The target is a DUF4440 domain-containing protein from Pseudomonadota.

Target sequence: MHEDERQIRDLVESWFSASKSGDFVKILDLIAEDAIFSVTGQPPFGKNAFAAGLQFLRGVAVDGSYEIAEIKVLGDWAFMRNAVRVTMTPPGGAEKRMRGHTLTILRKDEGRWRVARDSNVMGEI

Starting minibinder: SSDYEGMTEEEAEARLRRVEEARDEFRRQLEEAERSGASPRRIRKLRDLVSRLEKEVSSLREYIRQLRAAR

A model of the two together, with the target as the first chain:
Amino acid sequence: MHEDERQIRDLVESWFSASKSGDFVKILDLIAEDAIFSVTGQPPFGKNAFAAGLQFLRGVAVDGSYEIAEIKVLGDWAFMRNAVRVTMTPPGGAEKRMRGHTLTILRKDEGRWRVARDSNVMGEI
Amino acid sequence: SSDYEGMTEEEAEARLRRVEEARDEFRRQLEEAERSGASPRRIRKLRDLVSRLEKEVSSLREYIRQLRAAR
Repeated sequence: MHEDERQIRDLVESWFSASKSGDFVKILDLIAEDAIFSVTGQPPFGKNAFAAGLQFLRGVAVDGSYEIAEIKVLGDWAFMRNAVRVTMTPPGGAEKRMRGHTLTILRKDEGRWRVARDSNVMGEI
Repeated sequence: SSDYEGMTEEEAEARLRRVEEARDEFRRQLEEAERSGASPRRIRKLRDLVSRLEKEVSSLREYIRQLRAAR
């Protein structure tokens, strides 16, 4: 396994671990300053709007799993396809199960890989 | 820049409220981190995040002003 691919796999693990622990500052550190996100039903949004969205997860129990289908490294750029399952349980509320797929573009800046572009399709199960 | 192009006034106002709420929450976290003597690295990350969110608030307010003026 190439060192860059290992680092990208570590990034995904860090993302899920930080999500489970509610460490939003750590999640944001995995995202490039010029990142753009695309999800159904919203205009594209950047890192600051992503950070704002994380506030809705305060106090929500988050668990999940992933299966990385593909990683391709092209110098300081990479793309990844990931199958993701997420369980979210609000305080005192019903568990919500989501699954979907992501296409993520990553960039290596100063020796560190970060999410630069992410498109995801998630649906409630 | 044109990061907001295509947003309606209603969409931009909703995003502004969400970004303002996040800025306020991370300001509280920064104040607590400074008071409790958190690591310099964590304090710097929180300061940078608050600064970026403050800039986003300013940009959204300007964009909304432009949308309103065009009507």

All structures and binding outcomes here are computed predictions, and none comes from a laboratory measurement.

Q: What does R18Q+R52E do to the starting binder?

A: The variant is predicted to bind worse, so the start remains the baseline. Each helix loses an arginine, but neither design is placed reliably on the target, so contacts cannot explain the result.

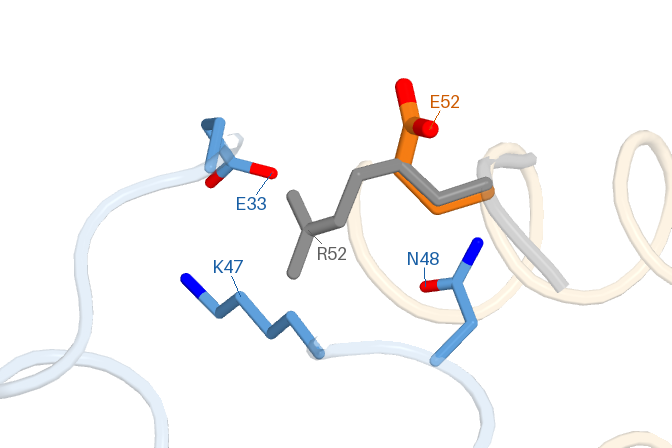
R52E, with the old side chain in gray, the new one in orange, and target E33, K47 and N48 in blue. In every panel, a dashed line is a polar contact in that particular model; the text follows the consensus of the predictions, so the two can differ.

Q: How does E11P+L53I fare?

A: It is predicted to be neutral and is not kept. Proline tends to disturb helices, and isoleucine branches closer to the backbone than leucine, but there is no dependable binding mode in which to judge either.

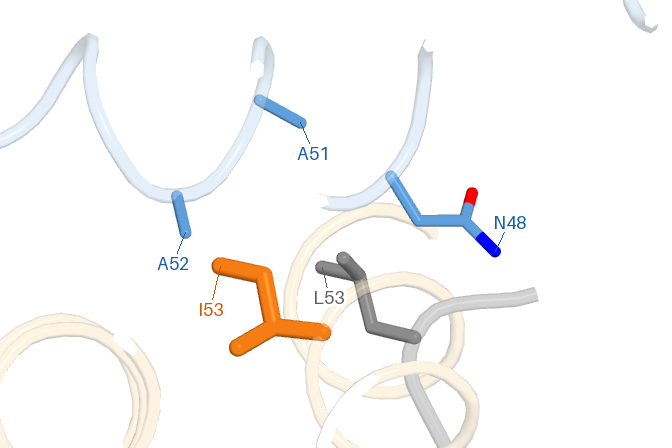
L53I with target N48, A51 and A52.

Q: What about E11H?

A: Predicted binding is about the same, and the baseline stays. Replacing this acid in the first helix with histidine leaves the binder's placement unresolved.

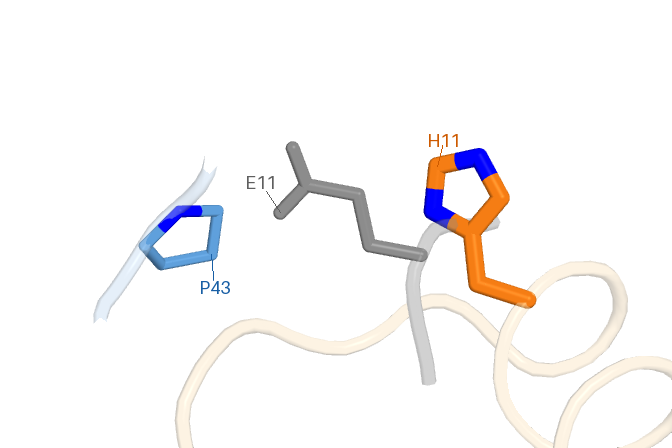
E11H with target P43.

Q: What happens with A22L?

A: This change is predicted to be deleterious and is dropped. Leucine adds bulk to the first helix, though with the complex still uncertain, the cause is unclear.

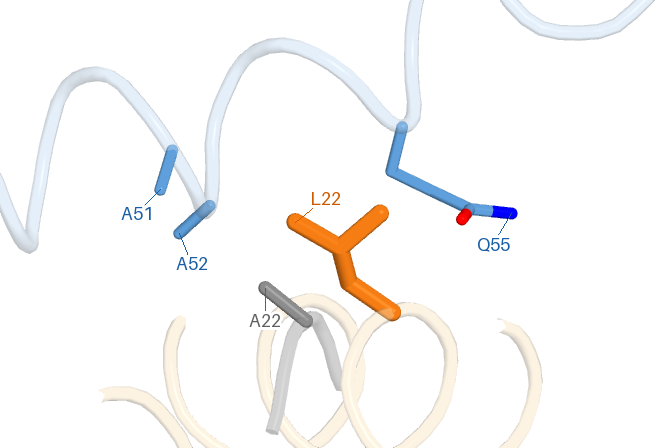
A22L with target A51, A52 and Q55.

Q: What is the effect of R52D?

A: The prediction is neutral, so the binder keeps R52. Reversing this charge on the second helix does not settle where the binder sits.

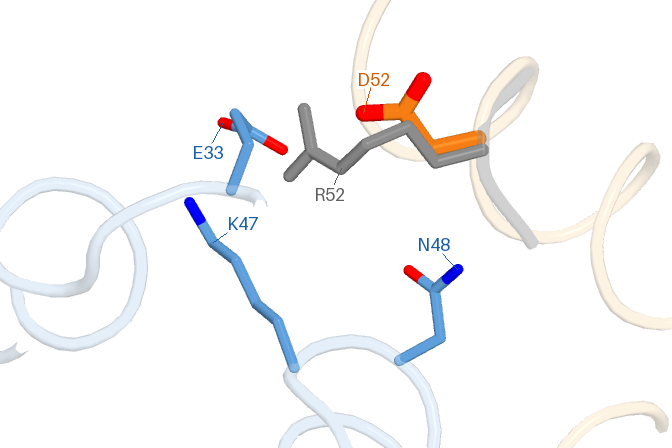
R52D with target E33, K47 and N48.

Q: How does R18D compare?

A: It is predicted to bind far better and becomes the baseline. The binder now takes a well-defined position, with D18, on its first helix, just grazing target A52. So faint a contact hardly explains the gain. Removing a long, positive side chain may let the helix approach the target, or the negative charge itself may help.

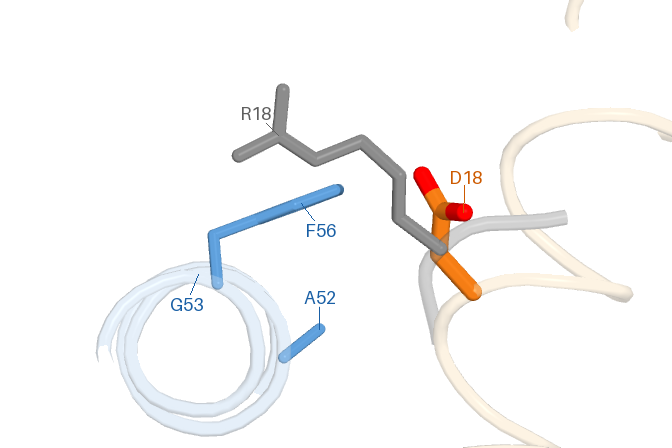
R18D with target A52, G53 and F56.

Q: What follows from R15E+L53W?

A: The pair is predicted to be strongly deleterious and is discarded. In the baseline, binder R15 brushes target A49, and binder L53 rests against target N48. The variant has no reliable placement. Tryptophan may be too bulky there, but the charge reversal could also be responsible.

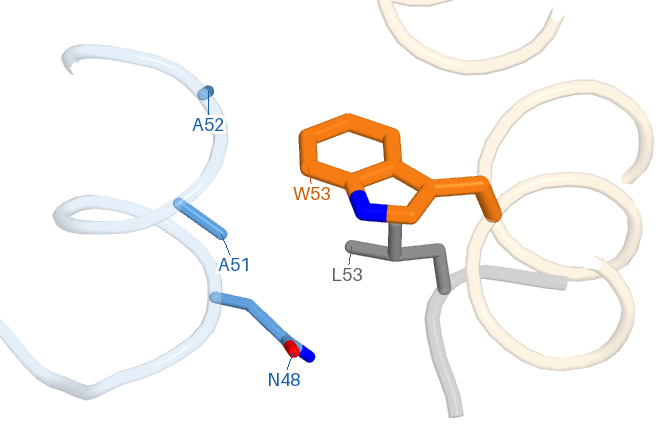
L53W with target N48, A51 and A52.

Q: What does R42K+L53I do?

A: Predicted binding is much worse, and the baseline stands. On the second helix, R42 forms a salt bridge with target D23, whereas K42 finds no lasting partner. Binder I53 lies against target A51 and A52 instead of N48.

The whole binder shifts: its M7 and R15 reach target P43 and its V19 meets target A52, while its F26 leaves target V25 and L28 and its E25 leaves target Q55. The new contacts apparently do not repay the losses, so even conservative changes can be costly together.

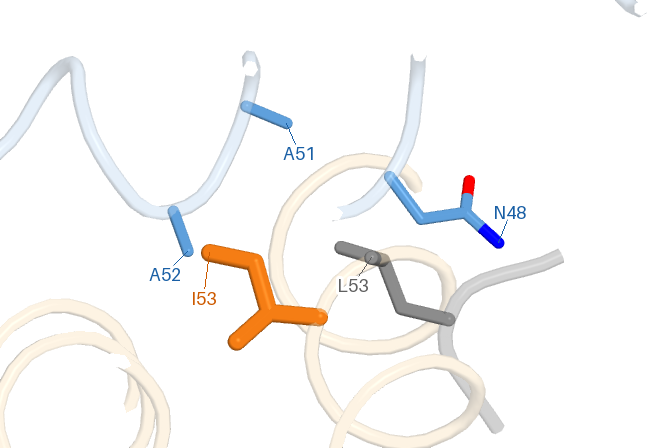
L53I with target N48, A51 and A52.

Q: How does F26M+L49F turn out?

A: This variant is predicted to bind far worse and is set aside. In the baseline, F26 on the first helix covers target F24, V25 and L28, and L49 on the second also meets L28. The replacements are hydrophobic too, yet the binding mode becomes uncertain, suggesting that shape matters at one or both positions.

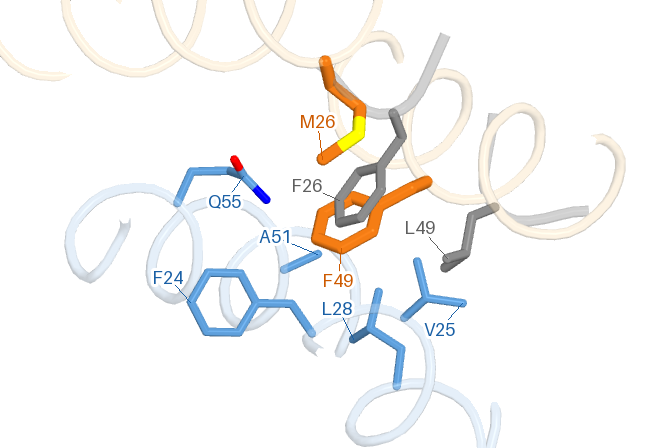
F26M+L49F with target F24, V25, L28, A51 and Q55.

Q: What comes of K45T+R52S?

A: It is predicted to be strongly beneficial, and both changes, on the second helix, are carried forward. Binder K45 had a salt bridge to target D29, while T45 hydrogen-bonds to D29 and also touches target V25. Binder R52 reached target E33, K47 and N48, while S52 concentrates on N48, with hydrogen bonding that includes the backbone.

Elsewhere, binder F26 gains target Q55 and binder R42 gains target V25. Binder A22 and E25 lose Q55, and E25 also loses target R58. Short hydroxyl side chains may allow a closer fit that outweighs the lost salt bridges, although neither change can be credited alone.

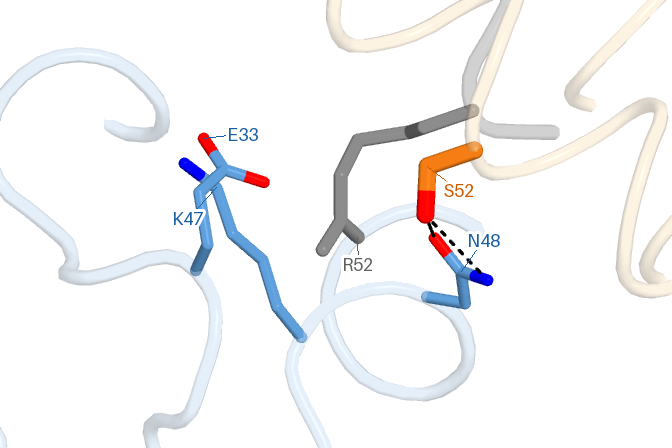
R52S with target E33, K47 and N48.

Q: What about S52M+E56S?

A: The variant is predicted to bind worse and is not adopted. Binder M52 leans on target K47 and N48 without serine's hydrogen bonding, while S56, a turn along the helix, bonds to N48 as E56 did. The polar contact lost at position 52 is a plausible cause, though it is not isolated.

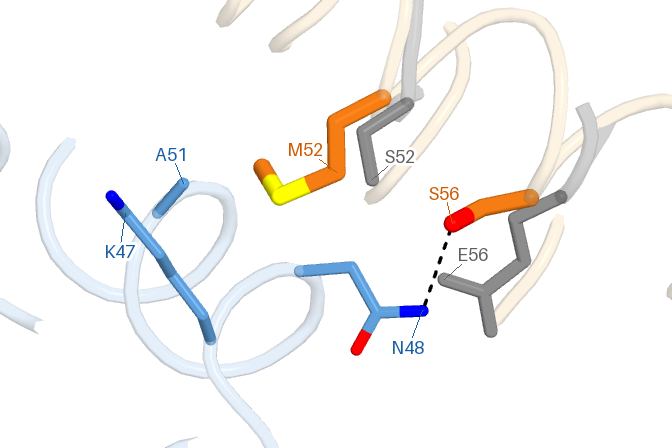
S52M+E56S with target K47, N48 and A51.

Q: What is the result of L53M+E56I?

A: It is predicted to be highly deleterious, leaving the baseline unchanged. Binder L53 and E56 both meet target N48, by packing and hydrogen bonding respectively, and the variant loses its defined position. Isoleucine's side chain cannot hydrogen-bond to that amide, and flexible methionine may fit less well than leucine.

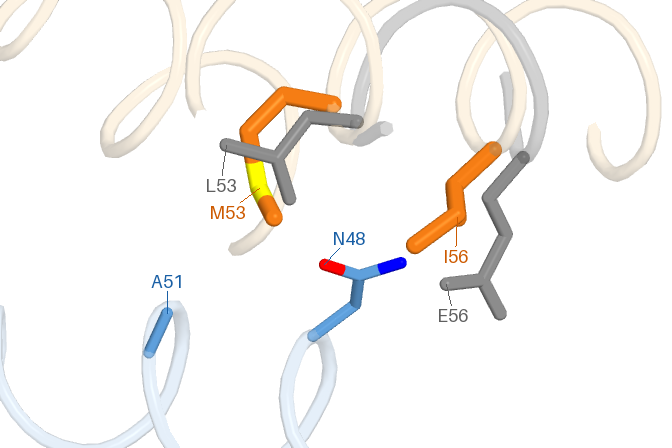
L53M+E56I with target N48 and A51.

Q: How does F26Y+Q29E fare?

A: This pair is predicted to bind better and joins the baseline. Binder Y26 keeps the ring's contacts with target L28 and Q55, trades V25 for A51, and adds hydrogen bonds to Q55 and the A51 backbone. Binder residue 29 only skims target V25, before and after.

Binder E25 also regains target Q55, and binder L49 moves from target L28 to A51. Tyrosine's hydroxyl seems suited to the polar edge of this hydrophobic patch, but the added charge of E29 may contribute.

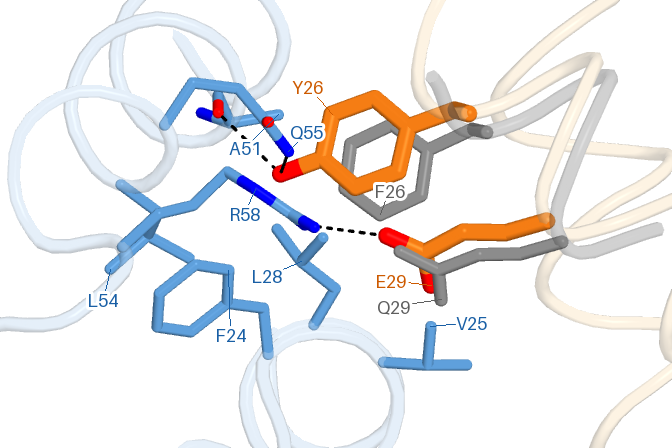
F26Y+Q29E with target V25, L28, A51, Q55 and their neighbors.

Q: What happens with Y26S?

A: Binding is predicted to be far worse, so Y26 stays. With serine, the binder can no longer be placed with confidence. A hydroxyl alone appears insufficient: the ring probably both fills the space by target L28 and carries the hydroxyl to target A51 and Q55.

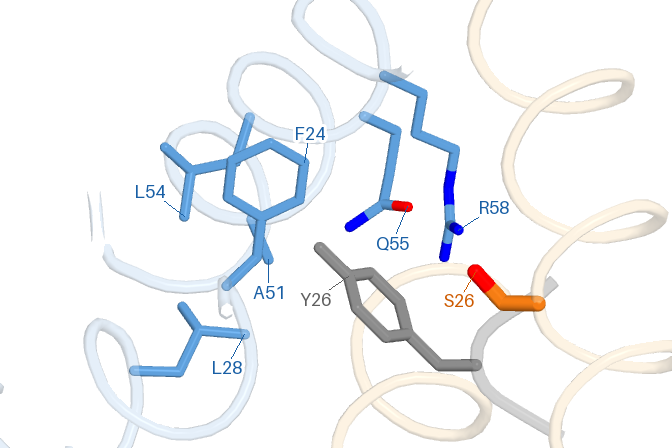
Y26S with target L28, A51, Q55 and nearby residues.

Q: What does A14K+R15F do?

A: It is predicted to be beneficial, and both changes are kept. Neither of these positions on the first helix had a persistent target contact. K14 still has none, but F15 now rests on target A49.

Binder D18 also meets target F56, binder E56 adds packing against target N48, and binder L49 returns from target A51 to L28. The phenyl ring plausibly extends the interface over alanine's small nonpolar surface, though an indirect effect of K14 cannot be excluded.

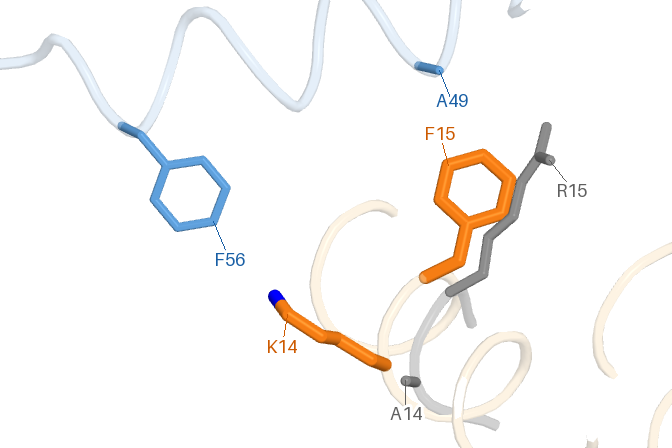
A14K+R15F with target A49 and F56.

Q: How does E56H compare?

A: The change is predicted to be severely deleterious and is rejected. Binder E56 hydrogen-bonds to target N48, whereas H56 lies against target F79 in a shifted complex. Binder F15 loses target A49, and binder S52 loses its backbone hydrogen bond with N48. Glutamate therefore seems to help hold the binder in register.

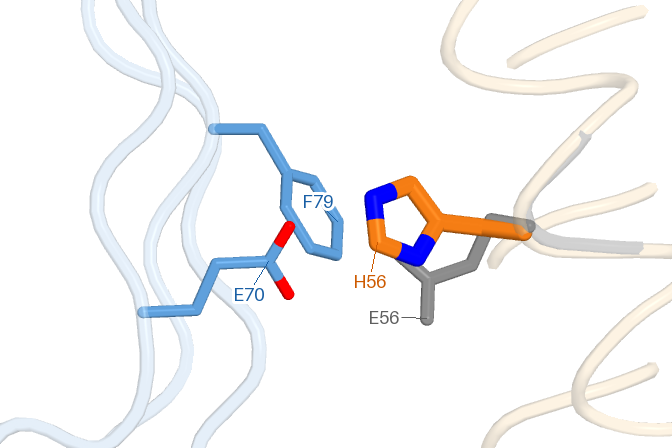
E56H with target E70 and F79, the old binder superimposed on the new pose.

Q: What is the effect of R41W?

A: The variant is predicted to bind worse, so R41 remains. This arginine on the second helix forms a salt bridge with target D29 while lying against the like-charged target R112. Tryptophan touches D29 but cannot pair with its charge, which suggests that the bridge is worth more than relief from the repulsion.

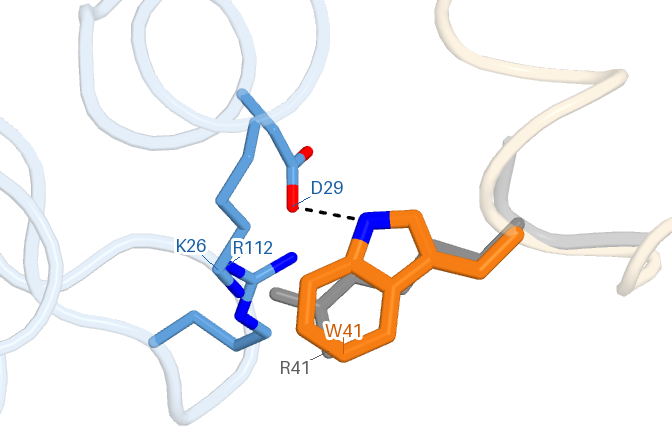
R41W with target K26, D29 and R112.

Q: What comes of D18Q+Y26F?

A: Predicted binding is much worse, and neither change is kept. In the baseline, binder D18 touches target F56 and binder Y26 hydrogen-bonds to target A51 and Q55. The variant's placement is uncertain. Phenylalanine lacks the hydroxyl, but earlier baselines held a defined position with F26, so losing aspartate may be an important part of the cost.

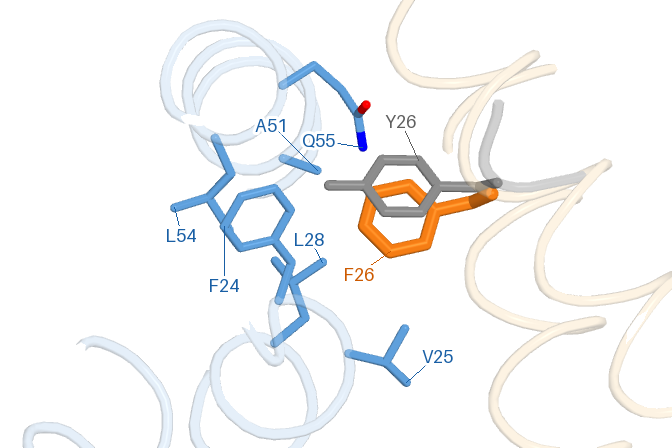
Y26F with target L28, A51, Q55 and their neighbors, the variant superimposed on the earlier design's pose.

Q: How does E25D+R41L turn out?

A: It is predicted to be deleterious, and the baseline holds. The shorter binder D25 still touches target Q55 but loses the salt bridge to target R58. Binder L41 merely grazes target D29, giving up that bridge too. Packing also lapses between binder D18 and target F56, and between binder E56 and target N48. Both reach and charge probably matter, though their shares cannot be separated.

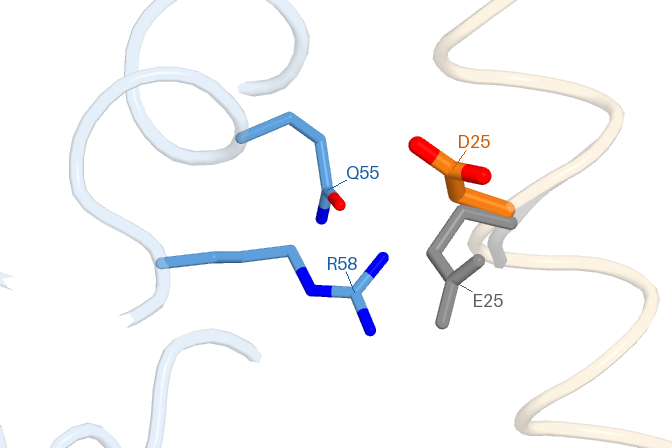
E25D with target Q55 and R58.

The best design overall carries A14K+R15F+R18D+F26Y+Q29E+K45T+R52S. It has a confidently modelled interface and is predicted to bind far better than the start.

Final sequence: SSDYEGMTEEEAEKFLRDVEEARDEYRRELEEAERSGASPRRIRTLRDLVSSLEKEVSSLREYIRQLRAAR

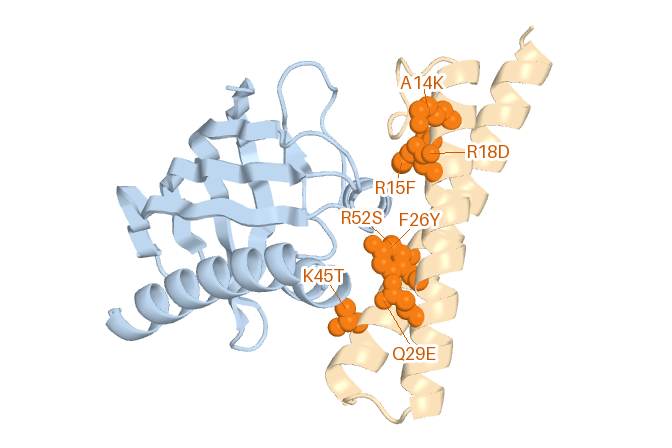
The final complex, with the target in pale blue, the binder in pale orange, and side chains that differ from the start as orange spheres.

Q: What does this target want from a binder?

A: The predictions favor a nonpolar center with polar partners around it. At binder position 26 they favor tyrosine, which packs against target L28 and hydrogen-bonds to target A51 and Q55. Binder L46 and L49 cover target V25 and L28. Along the first helix, aspartate is preferred at 18, the only change predicted to help on its own, with a small A22 against target A52 and F15 over target A49.

Around target N48, the favored binder residues are S52 and E56 for hydrogen bonding and L53 for packing. Binder T45 suits the boundary between target V25 and D29. Long charged side chains supply the salt bridges, with binder E25, R41 and R42 pairing with target R58, D29 and D23, respectively.

The predictions argue against arginine at binder position 18, serine at 26, tryptophan at 41, histidine at 56 and, at least in the starting design, leucine at 22. Paired changes also suggest caution about shortening the salt-bridging side chains, reshaping L49 or L53, or putting nonpolar residues at 52 or 56.